Student: What is the target, and where does the binder sit?

Tutor: It is a Slam-dependent surface lipoprotein from Pasteurellaceae. The site spans several strands and their neighboring loops, mixing aromatic, polar and charged residues.

Student: Here is the target sequence: MAKKPADTWQDDERLHTCCGKYTDVRFGLKESSGPSEKDYFFYNGNPTPNMPTSGTAHYTGHSFIDFDDEVYPEVQTKLNVKKWEDDYIKGTATFDVDFASKKLSGTLHEARIEPISVRATINGNSFNGSATSKDFNTTAELEGKFYGENAKELGGLFFDNKNSWGGTFGASK

And here is the starting minibinder, 63 residues long: MSDLEKVKELFKDDKEAREALATAAPSKGYRDKDGSLLLFRNPELNVLIIYDIEDEELYIIKF

Here is the predicted structure of the unmutated complex.
């Protein structure tokens, strides 16, 4: 008997994936167990074939934020987690999209951290921009794509050039 | 030999992986710090396949 995907994050060893709420996008993090100890954010799915050319949309969804606790020990302290626990942050996301002006803005939120502000420009069914927060000293580069018919879903990732903080997100309208 | 053909050979004796990879194609939409994650999309089965080269781990994610 086939099991339905969960409506929230699903953790399978070192793979964190979201989720059955979305019909056309999957996103998450793969943790490395090798000597590199590298983490890999991903987003993928069924890209939007025909983008809306006008109008606006509001999206709500999920976010996953990670950071280097040696670079940001004060953020680690705010999470109030034990040292053997993961410092991954699973939060929410909201976005506002204007298809005529091709602009996306949004907020990633989790109660223990300062919000992450997102801004991007849409090109085709993809977008590129930046993410910032008062908790982190650098601006992260952000990328993503729309998924499903009429851009019903979106997903993406962000990552600063020092590899000190970043994350992934997905949302639906 | 493509990355997809290499992964197919690695998992030829794993029925679930072999079936998912049989009609899969490479896909994009990831960023990593140093890059070793391979993504394949199988739209017929509606799955995403993730292979981590360093850890030699393969995952099949259903939509």
């Amino acid at each position: 008997m086939a099991k339905k995907p969960a409506d929230t994050w699903q953790d399978d060893e070192r793979l964190h994936t979201c989720c059955g709420k979305y019909t056309d996008v999957r996103f998450g993090l793969k943790e490395s167990s090798g000597p590199s100890e590298k983490d890999y954010f991903f987003y993928n799915g069924n890209p939007t074939p025909n983008m809306p050319t006008s109008g606006t949309a509001h999206y709500t969804g999920h976010s996953f934020i990670d950071f280097d606790d040696e670079v940001y020990p004060e953020v680690q302290t705010k999470l109030n987690v034990k040292k053997w626990e993961d410092d991954y942050i699973k939060g929410t996301a909201t976005f506002d999209v204007d298809f005529a002006s091709k602009k996306l803005s949004g907020t990633l939120h989790e109660a223990r951290i300062e919000p992450i502000s997102v801004r991007a420009t849409i090109n085709g069914n993809s977008f590129n921009g930046s993410a910032t927060s008062k908790d982190f000293n650098t601006t992260a580069e952000l990328e993503g794509k729309f998924y499903g018919e009429n851009a019903k879903e979106l997903g993406g990732l962000f990552f600063d050039n020092k590899n000190s903080w970043g994350g992934t997100f997905g949302a639906s309208k | 030999m493509s990355d997809l053909e290499k992964v197919k050979e690695l998992f030829k004796d794993d029925k679930e992986a072999r079936e998912a990879l049989a009609t899969a194609a490479p896909s994009k939409g990831y960023r990593d710090k140093d890059g070793s994650l391979l993504l394949f999309r199988n739209p017929e089965l509606n799955v995403l396949i993730i292979y981590d080269i360093e850890d030699e781990e393969l995952y099949i994610i259903k939509f």

How should I read the outcomes?

Tutor: All structures and effects here are computed predictions, untested by experiment. Each trial changes the best binder so far, the incumbent, and is compared with it.

Student: What happens with glutamine in place of Arg41, on the binder's first strand?

Tutor: This is predicted to diminish binding. Arginine hydrogen-bonds to target Asn46, whereas glutamine bonds to the backbone of target Gly45. Binder Ile61 also loses contact with target Leu15 and Phe42. A long, positive side chain may suit this spot better. The starting design stays.

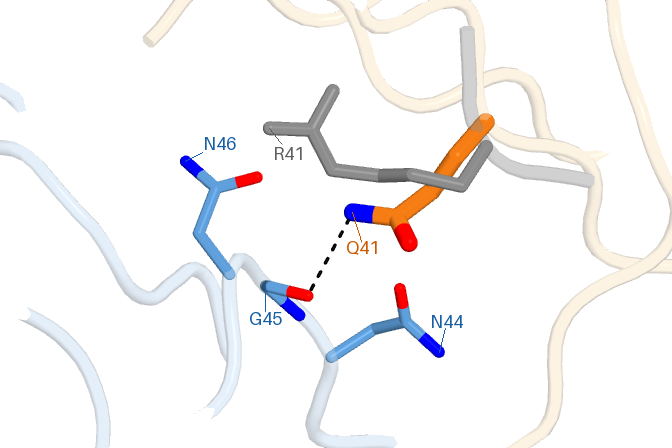
Glutamine (new, orange) replaces Arg41 (old, gray) beside target Asn44, Gly45 and Asn46 (blue). These views use one predicted model apiece and draw its polar contacts as dashes; the text counts only contacts that most of the models share.

Student: And lysine in place of Arg41, with asparagine in place of loop residue Ser36?

Tutor: That is expected to be a stronger binder, and it becomes the incumbent. Lysine keeps the bond to target Asn46 and also rests against Gly45. Asn36 touches target Tyr40 without serine's hydrogen bond. Lysine's added contact may help, but the two effects cannot be separated.

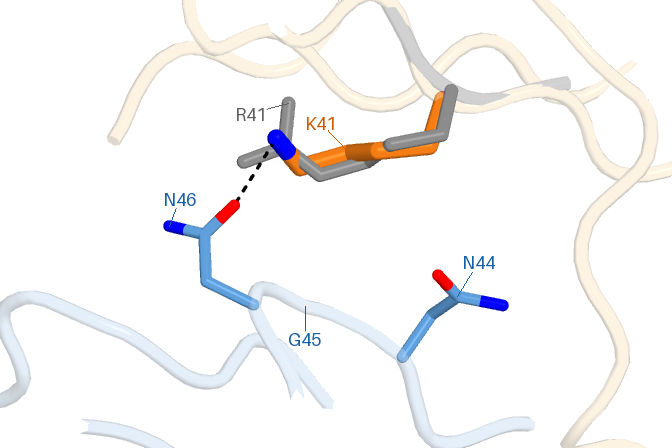
Lysine replaces Arg41 near target Asn44, Gly45 and Asn46.

Student: What about tyrosine in place of Arg31, in the loop before the first strand?

Tutor: Predicted binding is about the same, so arginine stays. Both lie against target Leu157 and Phe159. Tyrosine gains a hydrogen bond to target Asn163 but loses the backbone pairing with target Phe41, perhaps an even trade.

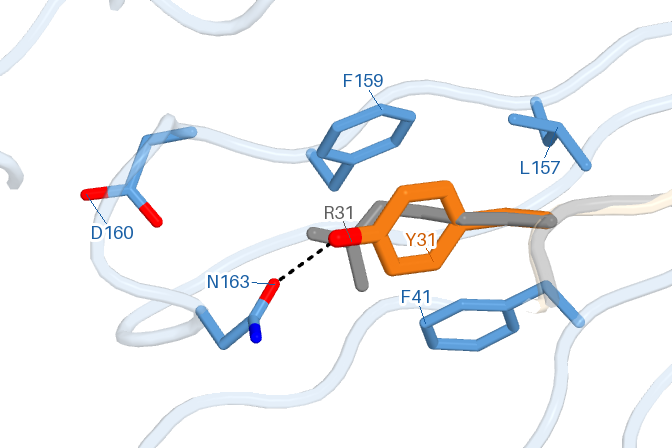
Tyrosine replaces Arg31 near target Phe41, Leu157, Phe159 and Asn163.

Student: Suppose we put lysine in place of Leu10, aspartate in place of Glu54 and lysine in place of Glu56?

Tutor: No real difference is predicted, and the incumbent stands. Positions 10, in the first helix, and 56, in the third strand, make no lasting target contact before or after. In its loop, Asp54 keeps the hydrogen bond to target Ser36, loses that to Ser32 and meets Pro35.

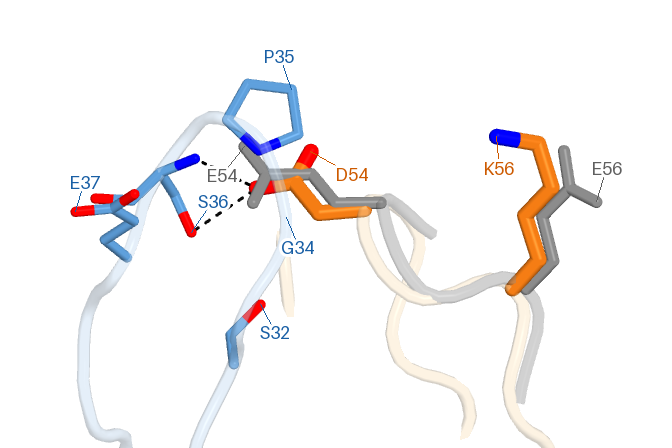
Aspartate replaces Glu54 and lysine replaces Glu56, with target Ser32, Pro35 and Ser36 shown.

Student: How about glutamate in place of Asp34, leucine in place of Asn46 and methionine in place of Leu58?

Tutor: This is expected to be a far weaker binder and is dropped. Loop residue 34 keeps its salt bridge to target Lys38, and third-strand residue 58 still has no steady target partner. On the second strand, binder Asn46's hydrogen bond to target Asn46 disappears, as does binder Leu48's contact with target Phe42. Leucine's side chain cannot hydrogen-bond, making it a plausible but unproven cause.

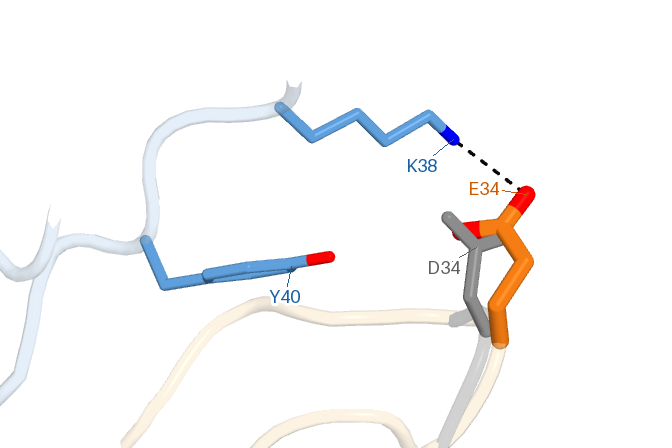
Glutamate replaces Asp34 near target Lys38 and Tyr40.

Student: What does lysine in place of Glu56 do alone?

Tutor: It leaves predicted binding essentially unchanged and is not kept. Neither residue steadily touches the target, which probably explains why reversing the charge matters so little.

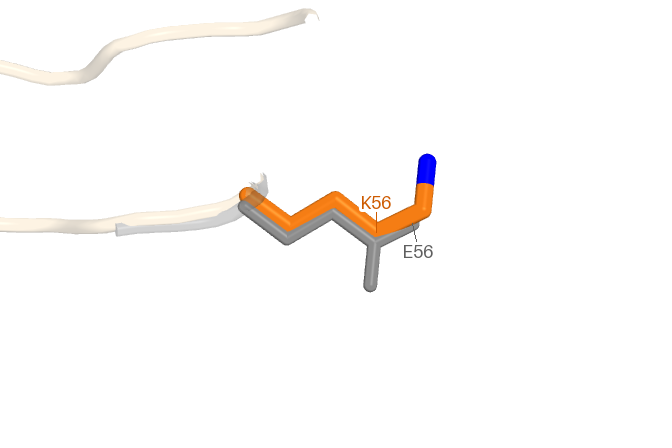
Lysine replaces Glu56, with no target residue close enough to show.

Student: And tyrosine in place of Arg31, with glutamate in place of Lys62 on the third strand?

Tutor: The pair is expected to bind about as well as the incumbent, which stays. Tyrosine retains contact with target Leu157 and Phe159 but loses the Phe41 pairing. Residue 62 bonds to target Arg26 through its backbone with either side chain, and glutamate adds contact with target Lys3.

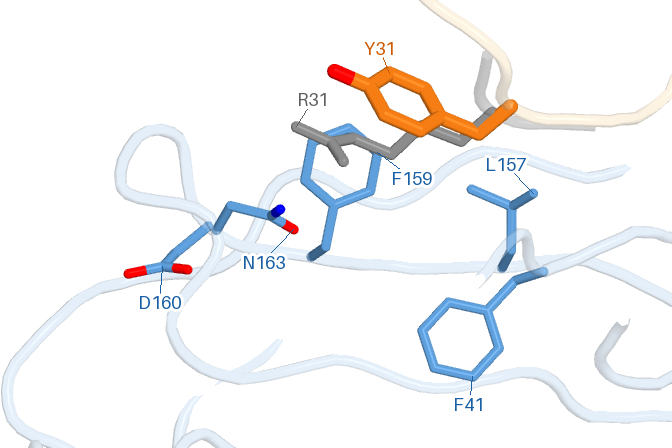
Tyrosine replaces Arg31 beside target Phe41, Leu157 and Phe159.

Student: What about tyrosine in place of both Asp32, in the loop, and the terminal Phe63?

Tutor: These changes are predicted to diminish binding greatly, so both are discarded. Tyr32 only grazes target Tyr40, which aspartate lies against. Tyr63 keeps phenylalanine's contacts with target Asp24, Val25, Arg26 and Gly45, and adds hydrogen bonds to the target backbone. Meanwhile, binder Arg31 loses target Phe159, and the bond between the two Asn46 residues breaks. The losses may outweigh the new bonds, but either change could be responsible.

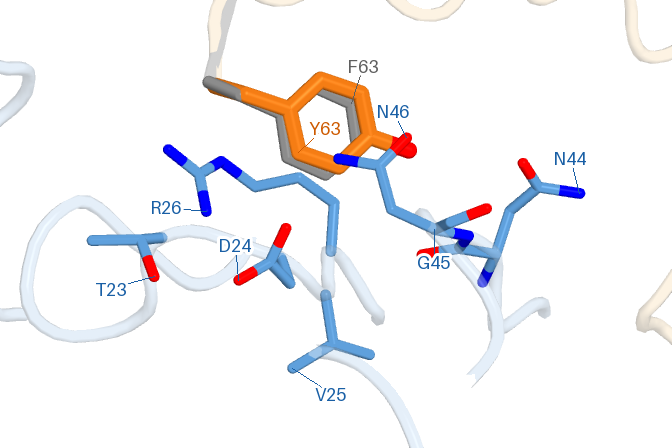
Tyrosine replaces Phe63 among target Asp24, Val25, Arg26, Asn44 and Gly45.

Student: What follows from arginine in place of Lys41 and alanine in place of third-strand Ile61?

Tutor: A weaker binder is expected, and the incumbent holds. Arginine keeps the bond to target Asn46 but loses Gly45. Isoleucine touches target Leu15, Thr17, Arg26 and Phe42, while little alanine scarcely reaches Thr17. Binder Gly29 also loses its backbone pairing with target Tyr43. Lost hydrophobic packing probably contributes, though the trial does not isolate it.

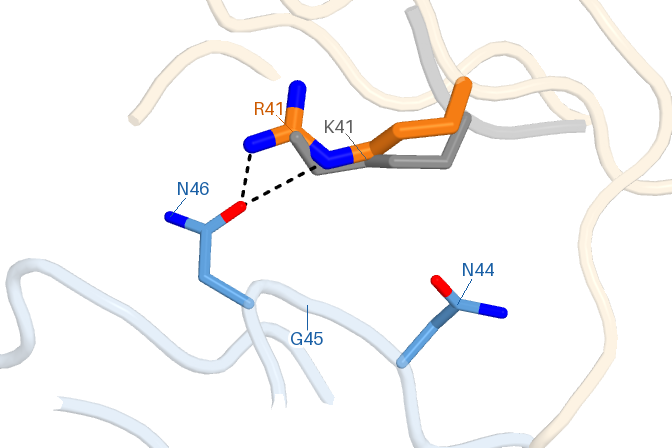
Arginine replaces Lys41 near target Asn44, Gly45 and Asn46.

Student: And proline in place of loop residue Lys28?

Tutor: Proline is predicted to boost binding and is carried forward. The contacts do not explain why: a backbone hydrogen bond to target Asn44 gives way to a faint touch. Proline restricts backbone motion, so it might steady a useful loop shape.

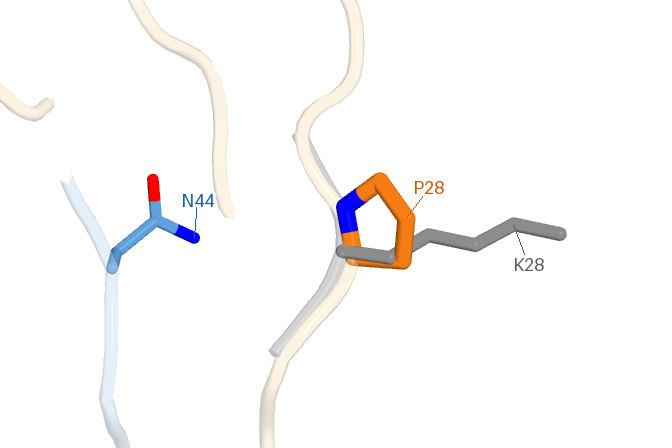
Proline replaces Lys28 beside target Asn44.

Student: What about three loop changes: alanine in place of Tyr30, tyrosine in place of Arg31 and glutamine in place of Glu54?

Tutor: This is expected to be a stronger binder, so all three enter the incumbent. Alanine still touches target Phe42, suggesting a ring is unnecessary. Arg31 by now touches only target Phe159, and tyrosine adds Leu157, a hydrogen bond to Asn163 and backbone pairing with Phe41. Gln54 keeps target Ser36 and meets Gly34, while binder Asp52 takes over the bond to target Ser32. Tyrosine alone is neutral in the earlier background, so no single change earns the credit.

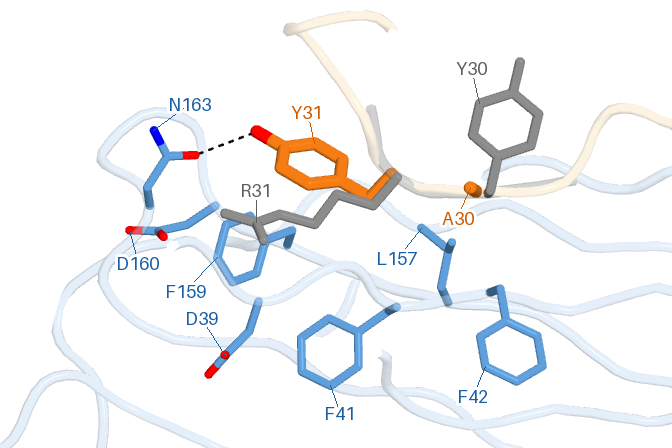
Tyrosine replaces Arg31 and alanine replaces Tyr30 near target Phe41, Phe42, Leu157, Phe159 and Asn163.

Student: How does aspartate in place of loop residue Ser27 fare?

Tutor: It is predicted to diminish binding sharply, so serine stays. The backbone bond to target Asn44 survives, but the side-chain bond is lost, and binder Ala30 leaves target Phe42. Serine's small hydroxyl can donate a hydrogen bond and charged aspartate cannot, which may explain the difference.

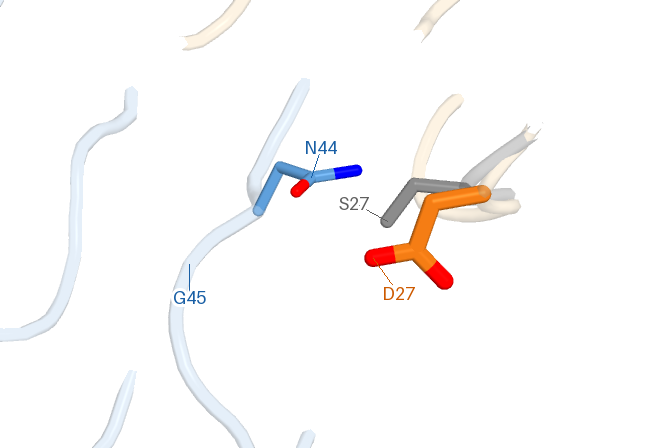
Aspartate replaces Ser27 near target Asn44 and Gly45.

Student: And glycine in place of Ala30, asparagine in place of Tyr31 and histidine in place of Gln54?

Tutor: Predicted binding holds roughly level, and none is adopted. Glycine only brushes target Phe42. Asn31 loses target Asn163 but preserves the Phe41 pairing and the Leu157 and Phe159 contacts. Histidine trades the bond to target Ser36 for contact with Pro35. These positions seem fairly tolerant.

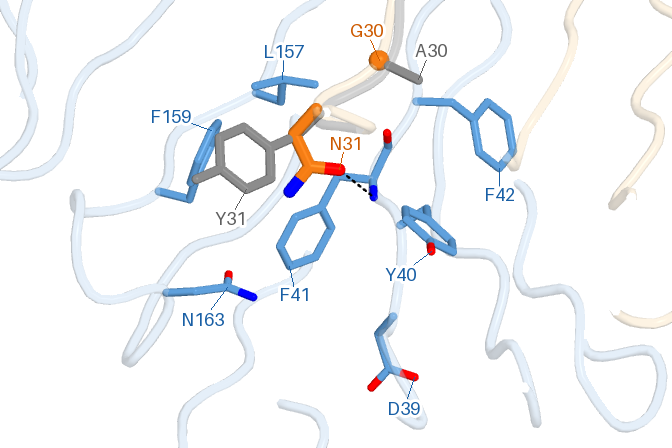
Asparagine replaces Tyr31 and glycine replaces Ala30 near target Phe41, Phe42, Leu157 and Phe159.

Student: What about phenylalanine in place of Leu48, on the second strand?

Tutor: A comparable binder is expected, so leucine remains. Both sit against target Phe42 and Asn44, and the extra bulk apparently adds little.

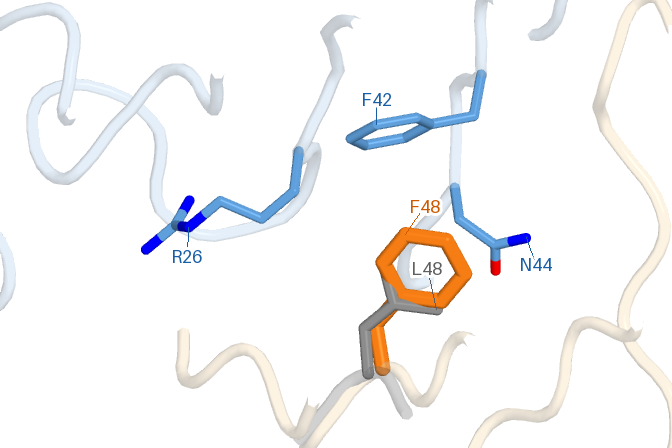
Phenylalanine replaces Leu48 near target Arg26, Phe42 and Asn44.

Student: Suppose we put arginine in place of Asp52 and leucine in place of Glu57, on the second and third strands?

Tutor: That is expected to be a much weaker binder and is set aside. In the incumbent, both acids form salt bridges with target Lys30, and Glu57 forms another with target Arg14. The variant cannot be placed reliably on the target, so its contacts are unknown. Removing both acids and adding a positive charge probably spoils the charge match.

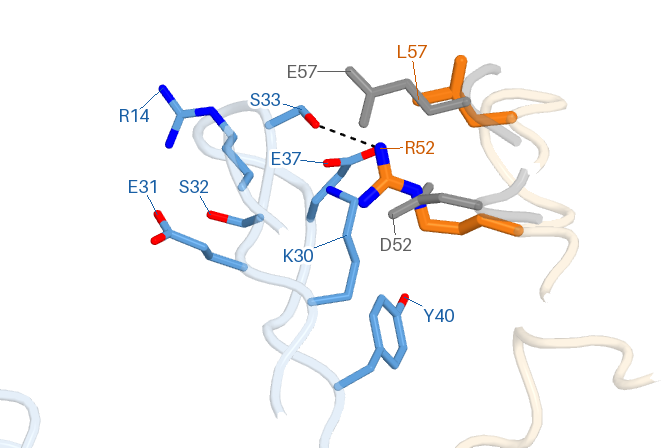
Arginine replaces Asp52 and leucine replaces Glu57, with target Arg14, Lys30 and Ser32 shown.

Student: And phenylalanine in place of Lys41?

Tutor: The change is predicted to diminish binding and is not kept. The ring touches target Gly45 and Asn46 but cannot make lysine's hydrogen bond. As with glutamine, losing that bond or the positive charge may be the cost.

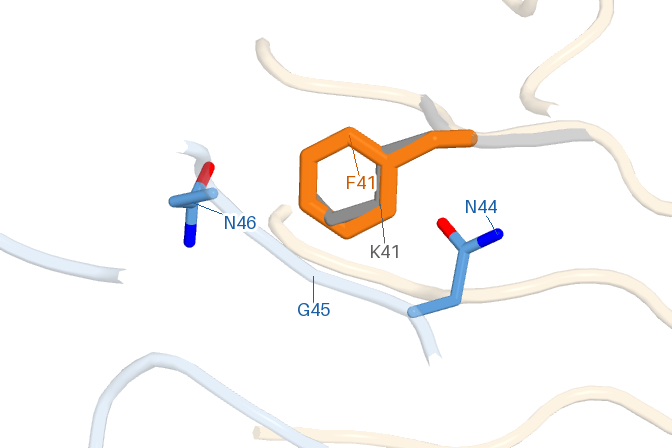
Phenylalanine replaces Lys41 near target Asn44, Gly45 and Asn46.

Student: Which design comes out best overall?

Tutor: The one carrying Pro28, Ala30, Tyr31, Asn36, Lys41 and Gln54, which is expected to be a far stronger binder than the start and has a confidently modelled interface. Its sequence is: MSDLEKVKELFKDDKEAREALATAAPSPGAYDKDGNLLLFKNPELNVLIIYDIQDEELYIIKF

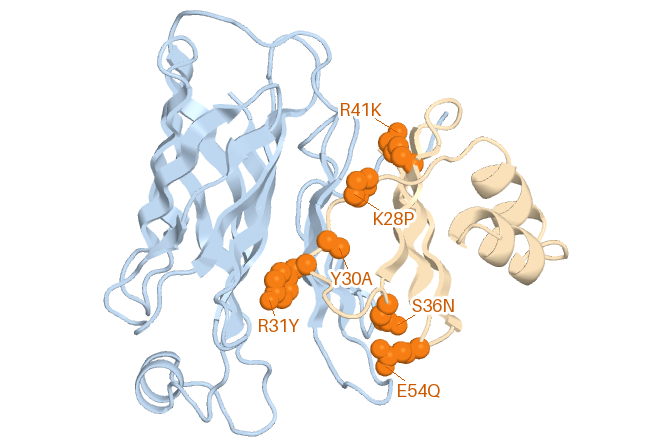
The final complex shows the target in pale blue and the binder in pale orange, with side chains that differ from the start as orange spheres.

Student: So what does this target want from a binder?

Tutor: The predictions favor a binder loop that pairs its backbone with target Phe41 and Tyr43, with serine at 27 and proline at 28. They favor acids at binder positions 52, 55 and 57, facing target Arg14 and Lys30, and hydrogen-bonding side chains at 41 and 46, here lysine and asparagine, facing target Asn46. Hydrophobic or aromatic residues at binder positions 37, 48, 50, 59, 61 and 63 cover the target's strands, though several are never varied. Positions 30, 31, 54 and 56 allow more variety.

The predictions argue against aspartate at 27 and glutamine or phenylalanine at 41. Less certainly, because the changes come in groups, they also discourage removing the acids at 52 and 57, shrinking Ile61, placing leucine at 46, or putting tyrosines at 32 and 63.